The target is an HTH arsR-type domain-containing protein from Persicobacteraceae.

Target sequence: MSEQTNHEELLTAEQEANLEKAANMIKSIANPIRLGIVWLLKDGKEMSVSELHKGMGLDQGMVSHYIARMKAQGILNCRKEGKKNLYYIEHKKILNVFKCMKI

Starting minibinder: SVLEKVEDLLFELVYKGNDLLARFLARLMVEILGDKEKVKRIAKKAIKRAEKFVKEKKDKYVDLERVKKIGENVLKEIN

Structure prediction before any mutation:
Amino acid sequence: MSEQTNHEELLTAEQEANLEKAANMIKSIANPIRLGIVWLLKDGKEMSVSELHKGMGLDQGMVSHYIARMKAQGILNCRKEGKKNLYYIEHKKILNVFKCMKI
Amino acid sequence: SVLEKVEDLLFELVYKGNDLLARFLARLMVEILGDKEKVKRIAKKAIKRAEKFVKEKKDKYVDLERVKKIGENVLKEIN
């Protein structure tokens, strides 16, 4: 086998998997509304749909739709508190996106 | 290949004007690959593609000046 195969441009299976996960994570939040939801839930915050849509200044049905999709993708999860669900960030590495912001 | 996939994604983020996610992707690539020069080469290809794309598309996306600025920010993120 050539030395090129062994050392210079070879990706490990772990590197390939992690690049795929990074790409998928970025695609899942490549939307201002989704990114805004992640922002509101940063620092361990838990919020209901009612609190989230008010915090974003958007229609509750619209925000609920984004939340449902983000939960299905594993970005968010929820826990019951009484009769309402409180949503939180499940995939915490997504928060590192904000380290790239200057503000 | 996965490297082609991430180059394509970076190209898309840059020409669409998504400065934050373009820089985040570049940072993740450095962290995962552990090779700043390889990531820089991939990023430069994506940035050049984005510059060419917006010059050809006229007024449909962010302008060339914005794309060049995002490209500079992406390269700074790698360094």

All structures and effects on binding here are computed predictions, not measurements.

The first candidate changes the binder's V to F at position 2 and L to S at position 28. V2, in helix 1, rests against target E16 and L19, and L28, in helix 2, against target A22. According to the structural model, the pair greatly decreases binding. No reliable pose emerges, so contacts cannot explain the loss. The starting design remains the parent, the best design so far.

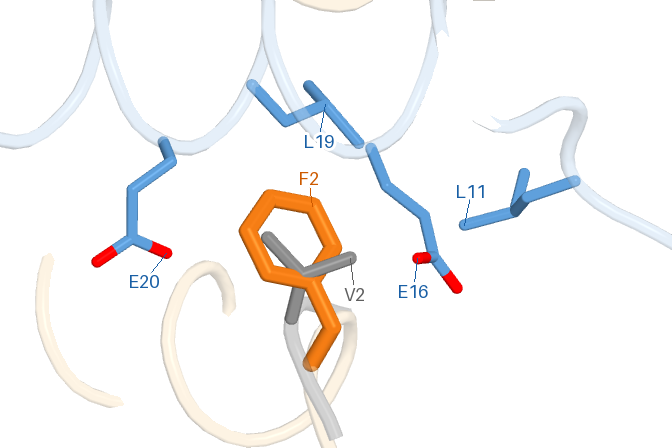
V to F at position 2, laid onto the parent's pose near target E16 and L19, with the old side chain gray, the new orange and target residues blue. Here and below, any dashes link polar atoms that lie close in one sampled model; the discussion ignores those that don't recur across predictions.

The next candidate combines N to L at position 18, L to I at 20 and E to I at 77. Loop residue N18 has no stable contact, L20 in helix 2 meets target V97, C100 and M101, and E77 in helix 4 grazes target C100. Predicted binding goes up sharply, and this becomes the parent. L18 covers target A30 and P32, I20 reaches target L35, V97, F98 and M101, and I77 has no lasting partner. Binder E12 also gains a salt bridge to target K27. Broader hydrophobic packing probably helps, though no substitution is isolated.

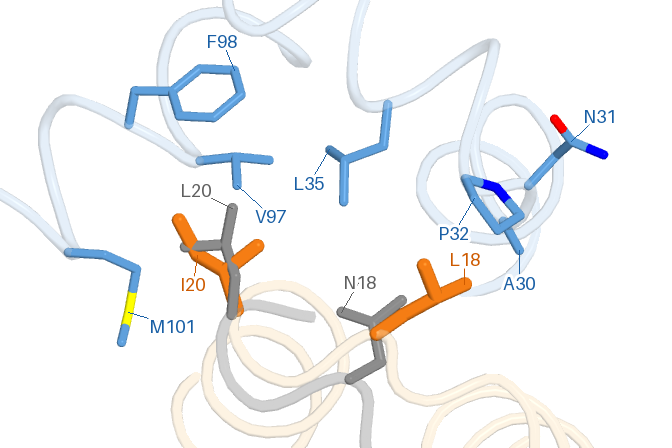
L to I at position 20 and N to L at 18, near target A30, P32, L35 and F98.

V to I at position 14, a helix 1 site without stable target contact, comes with L to N at 18, which touches target A30 and P32. Against the parent, predicted binding is far worse. Neither new residue engages the target, suggesting that the lost leucine packing matters.

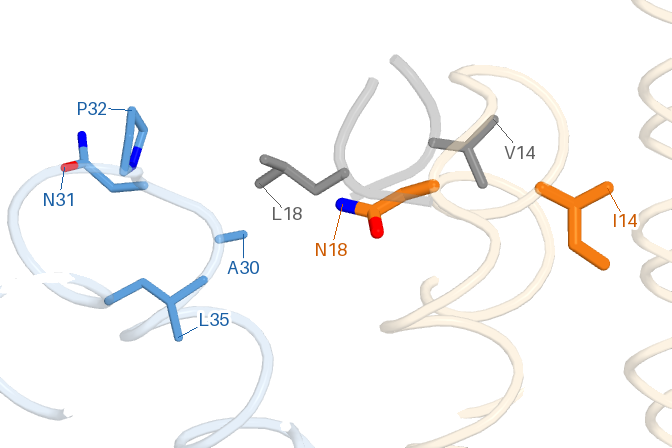
L to N at position 18 and V to I at 14, near target A30 and P32.

Next come K to L at position 16, I to W at 20 and L to I at 21. K16 hydrogen-bonds to the target's A30 backbone, while I20 and L21 share a hydrophobic patch around target L35 and V97. The model says the combination severely weakens the interface. Tryptophan may be too bulky, but without a dependable pose this is conjecture.

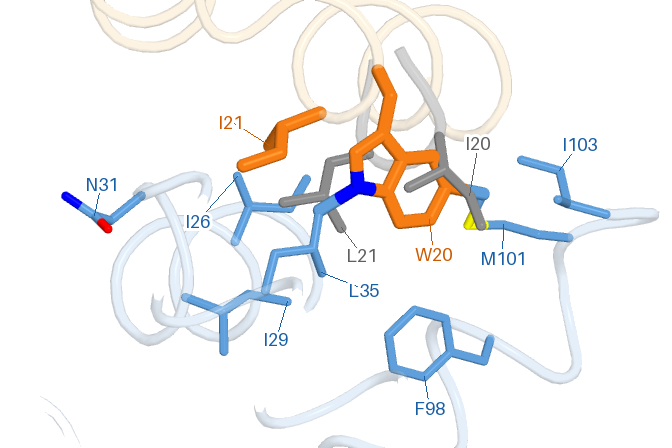
L to I at position 21 and I to W at 20, near target I29, L35 and F98.

Another candidate carries E to D at position 12, F to T at 24 and R to D at 27. E12 pairs with target K27, F24 spans target M25, I26, N96, V97, C100 and M101, and R27 hydrogen-bonds to the target's C100 backbone. In the model, these substitutions decrease binding. Neither aspartate holds a contact, and T24 keeps only target I26 and V97. The shorter side chains probably lack the reach.

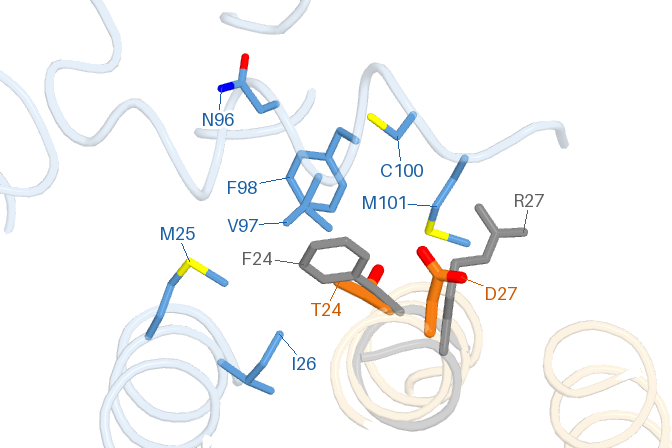
F to T at position 24 and R to D at 27, near target I26, V97 and C100.

I to E at position 20 alone alters the residue lying against target L35, V97, F98 and M101. Predicted binding goes down. Of those partners, glutamate keeps only M101, presumably because a charge is poorly suited to a nonpolar patch.

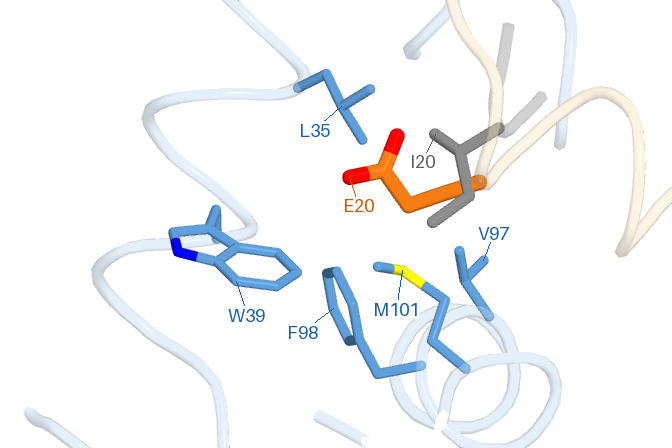
I to E at position 20, near target L35, V97, F98 and M101.

R to F at position 23 replaces a helix 2 residue that leans on target M101. The candidate is predicted to bind worse than the parent. F23 only brushes target C100 and I103, and binder L13 and K16 lose target A30. Added hydrophobicity seems of little use when the ring finds nowhere to settle.

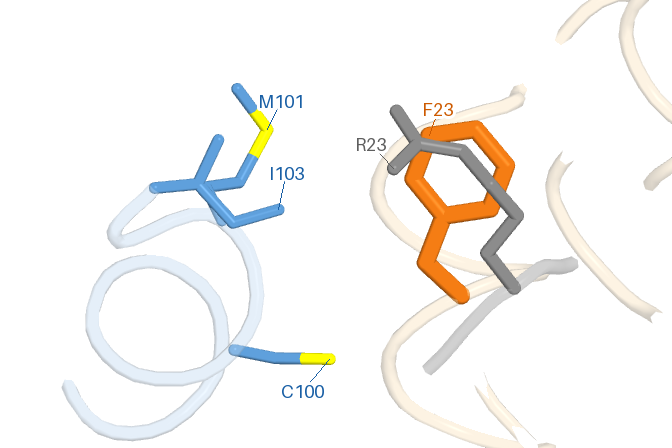
R to F at position 23, near target C100, M101 and I103.

D to A at position 59 affects a loop residue with no stable target contact. The model says it strengthens the interface, and it is carried forward. A59 has no lasting partner either, so the contacts leave this gain unexplained.

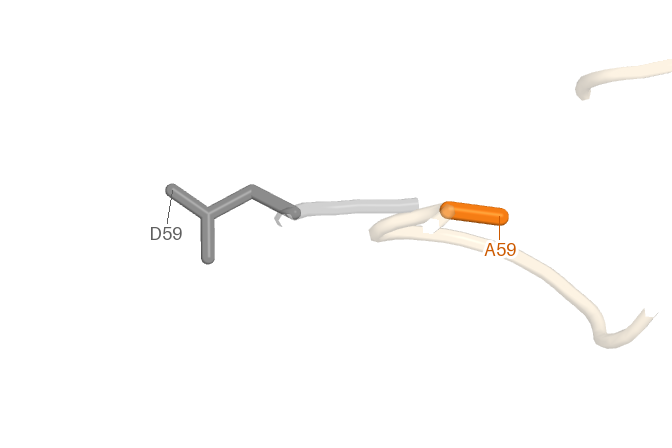
D to A at position 59, with the old binder laid onto the new pose and no target residue nearby.

I to W at position 20 and L to I at 21 now appear with K16 retained. The old residues together cover target I26, I29, L35, V97, F98 and M101. According to the model, the pair greatly decreases binding. Again there is no reliable pose. The loss therefore needs no change at 16, although the two substitutions remain unseparated.

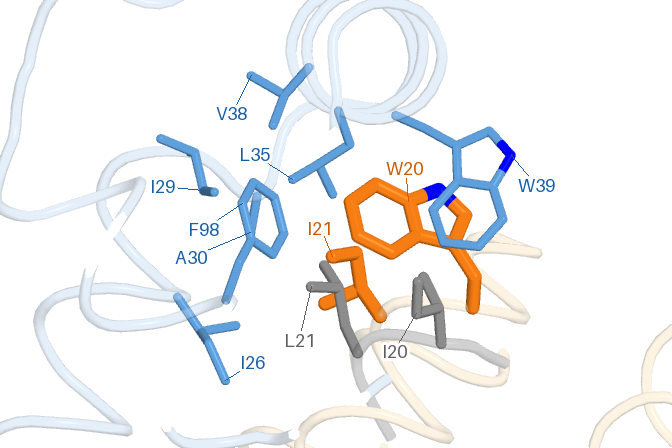
I to W at position 20 and L to I at 21, near target I26, L35 and F98.

The next substitutions are V to G at position 2, E to K at 12 and I to L at 32. V2 touches target E16 and L19, E12 pairs with target K27, and I32 in helix 2 meets target Q15, N18 and L19. Expected binding falls steeply. The binder cannot be placed with confidence, so lost packing and charge repulsion are only possibilities.

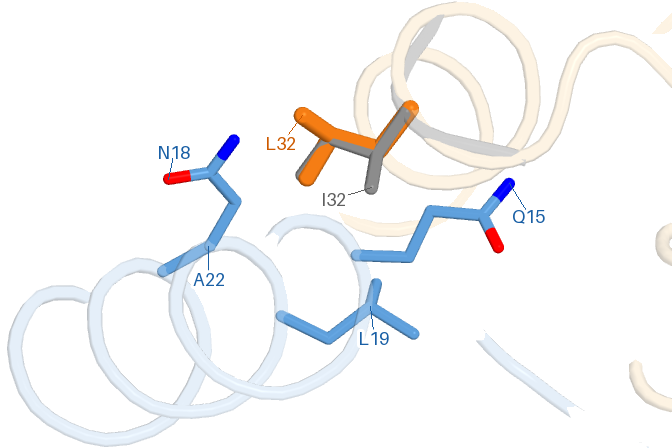
I to L at position 32, laid onto the parent's pose near target Q15, N18 and L19.

E to R at position 12 and I to L at 20 alter the partners of target K27 and the target's L35 patch, respectively. Relative to the parent, computed binding is far worse. R12 puts a positive charge beside target K27, while L20 trades target L35 for I103. Repulsion is a plausible cause, though altered packing may contribute.

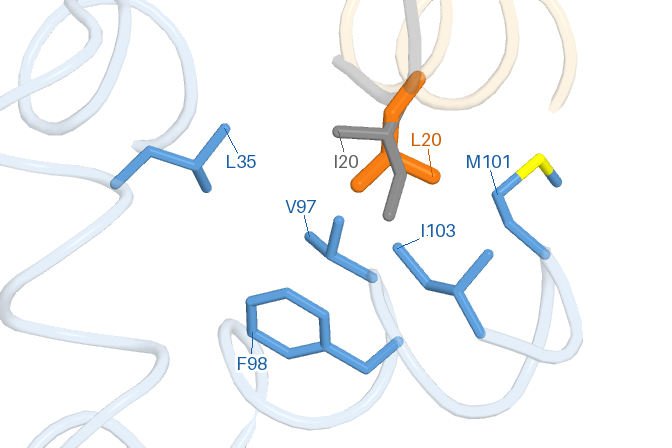
I to L at position 20, near target L35, F98 and I103.

L to Q at position 28 accompanies K to R at 68. L28 now only skims target A22 and I26, and K68 in helix 4 has no stable contact. The model says the pair strengthens the interface, making this the new parent. Q28 settles against target A22, while R68 stays unengaged. Glutamine may suit a partly exposed site, but either substitution could be responsible.

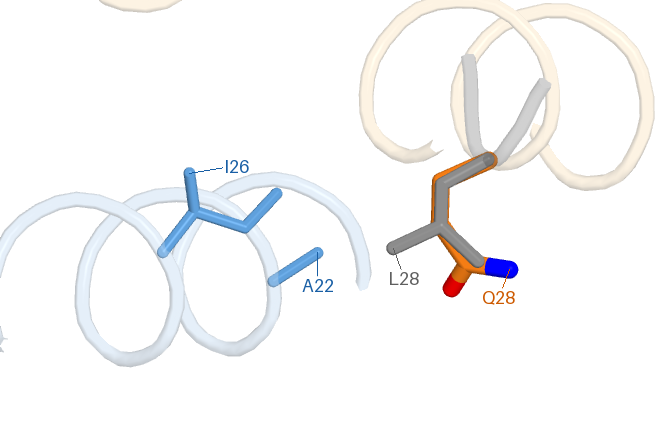
L to Q at position 28, near target A22 and I26.

Another candidate has E to N at position 12, K to E at 16 and L to K at 18. The old residues supply the salt bridge to target K27, the hydrogen bond to target A30 and packing across target A30, N31 and P32. In the structural model, binding decreases greatly. N12 and E16 hold no contacts, and K18 offers only a hydrogen bond to the target's A30 backbone, apparently too little compensation.

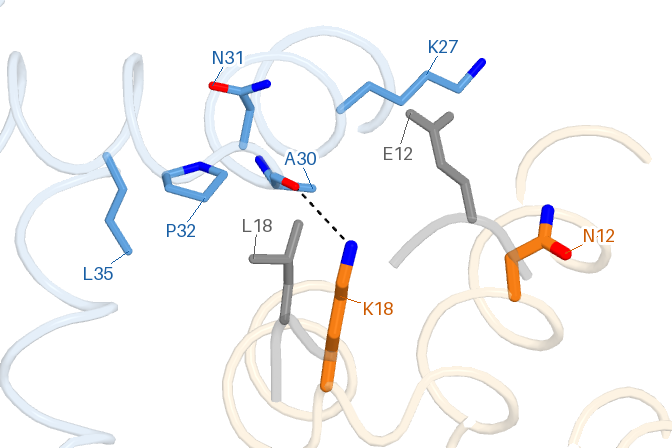
L to K at position 18 and E to N at 12, near target K27, A30 and P32.

L to F at position 13 enlarges a helix 1 residue touching target I26 and A30. Predicted binding drops sharply. F13 keeps both partners, but the binder loses its E12 salt bridge, its K16 hydrogen bond and L9's contact with target I26. The ring probably disturbs a close fit.

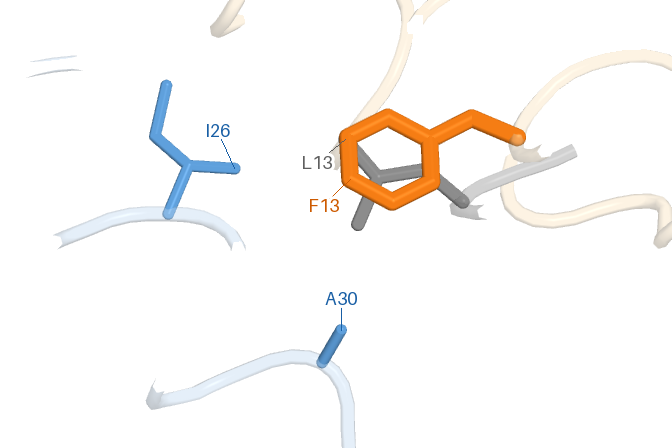
L to F at position 13, near target I26 and A30.

L to N at position 18, on its own, changes the residue covering target A30, N31 and P32. The prediction is far worse than for the parent. N18 merely grazes target A30, and the binder's E12 and K16 interactions disappear. This isolates the value of leucine, whose nonpolar side chain likely steadies the neighboring contacts too.

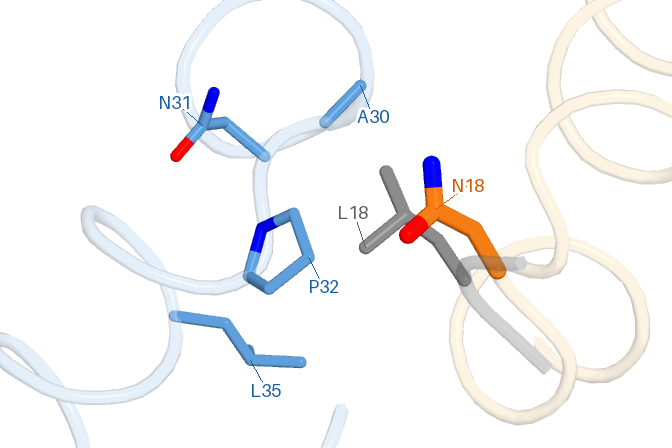
L to N at position 18, near target A30, N31 and P32.

L to Y at position 21 and F to Y at 24 change two helix 2 residues that both press against target I26 and V97. The model says they severely weaken the interface. No trustworthy pose shows why, though extra bulk and buried hydroxyl groups could both be costly.

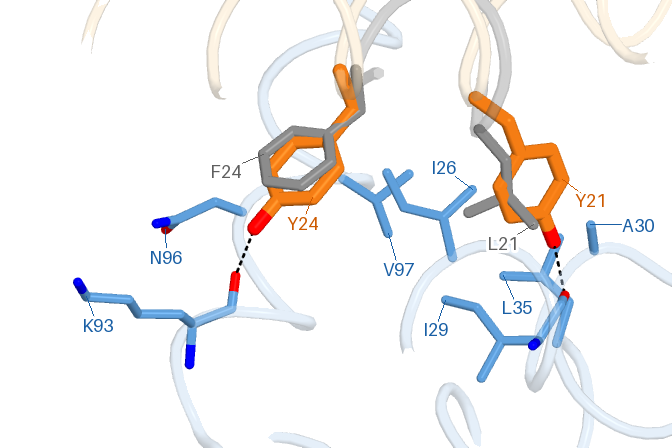
F to Y at position 24 and L to Y at 21, near target I26, I29 and V97.

The best design carries L18, I20, Q28, A59, R68 and I77, and is predicted to bind far better than the start.

Final sequence: SVLEKVEDLLFELVYKGLDILARFLARQMVEILGDKEKVKRIAKKAIKRAEKFVKEKKAKYVDLERVRKIGENVLKIIN

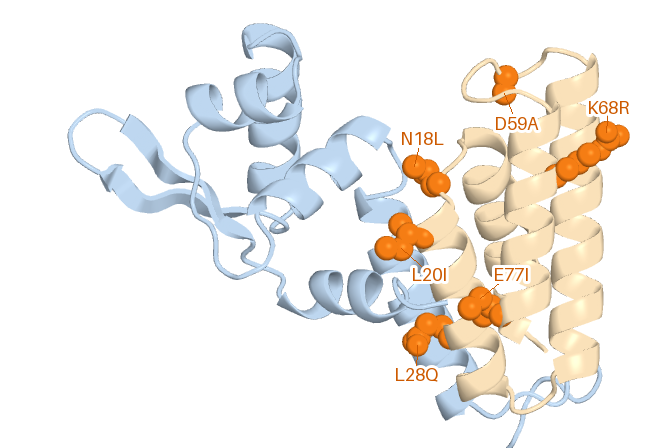
The final complex, with the target pale blue, the binder pale orange and side chains that differ from the start as orange spheres.

The predictions favor a closely fitted hydrophobic center: binder L13, I20, L21 and F24 against target I26, I29, V97, F98 and their neighbors, with L18 over the target loop from A30 to P32. Single substitutions support leucine at 13 and 18 and a nonpolar residue at 20, while the evidence for 21 and 24 comes from combinations.

Around this center, the favored designs keep glutamate at 12 opposite target K27, lysine at 16 for the target's A30 backbone, arginine at 23, and V2 and I32 against target L19. Glutamine is accommodated at 28, and alanine is preferred to aspartate at 59 for reasons the contacts do not reveal. The predictions disfavor phenylalanine at 13 or 23, asparagine at 18 and glutamate at 20. Less directly, they also argue against a positive charge at 12 and large aromatic residues at 20 or 21.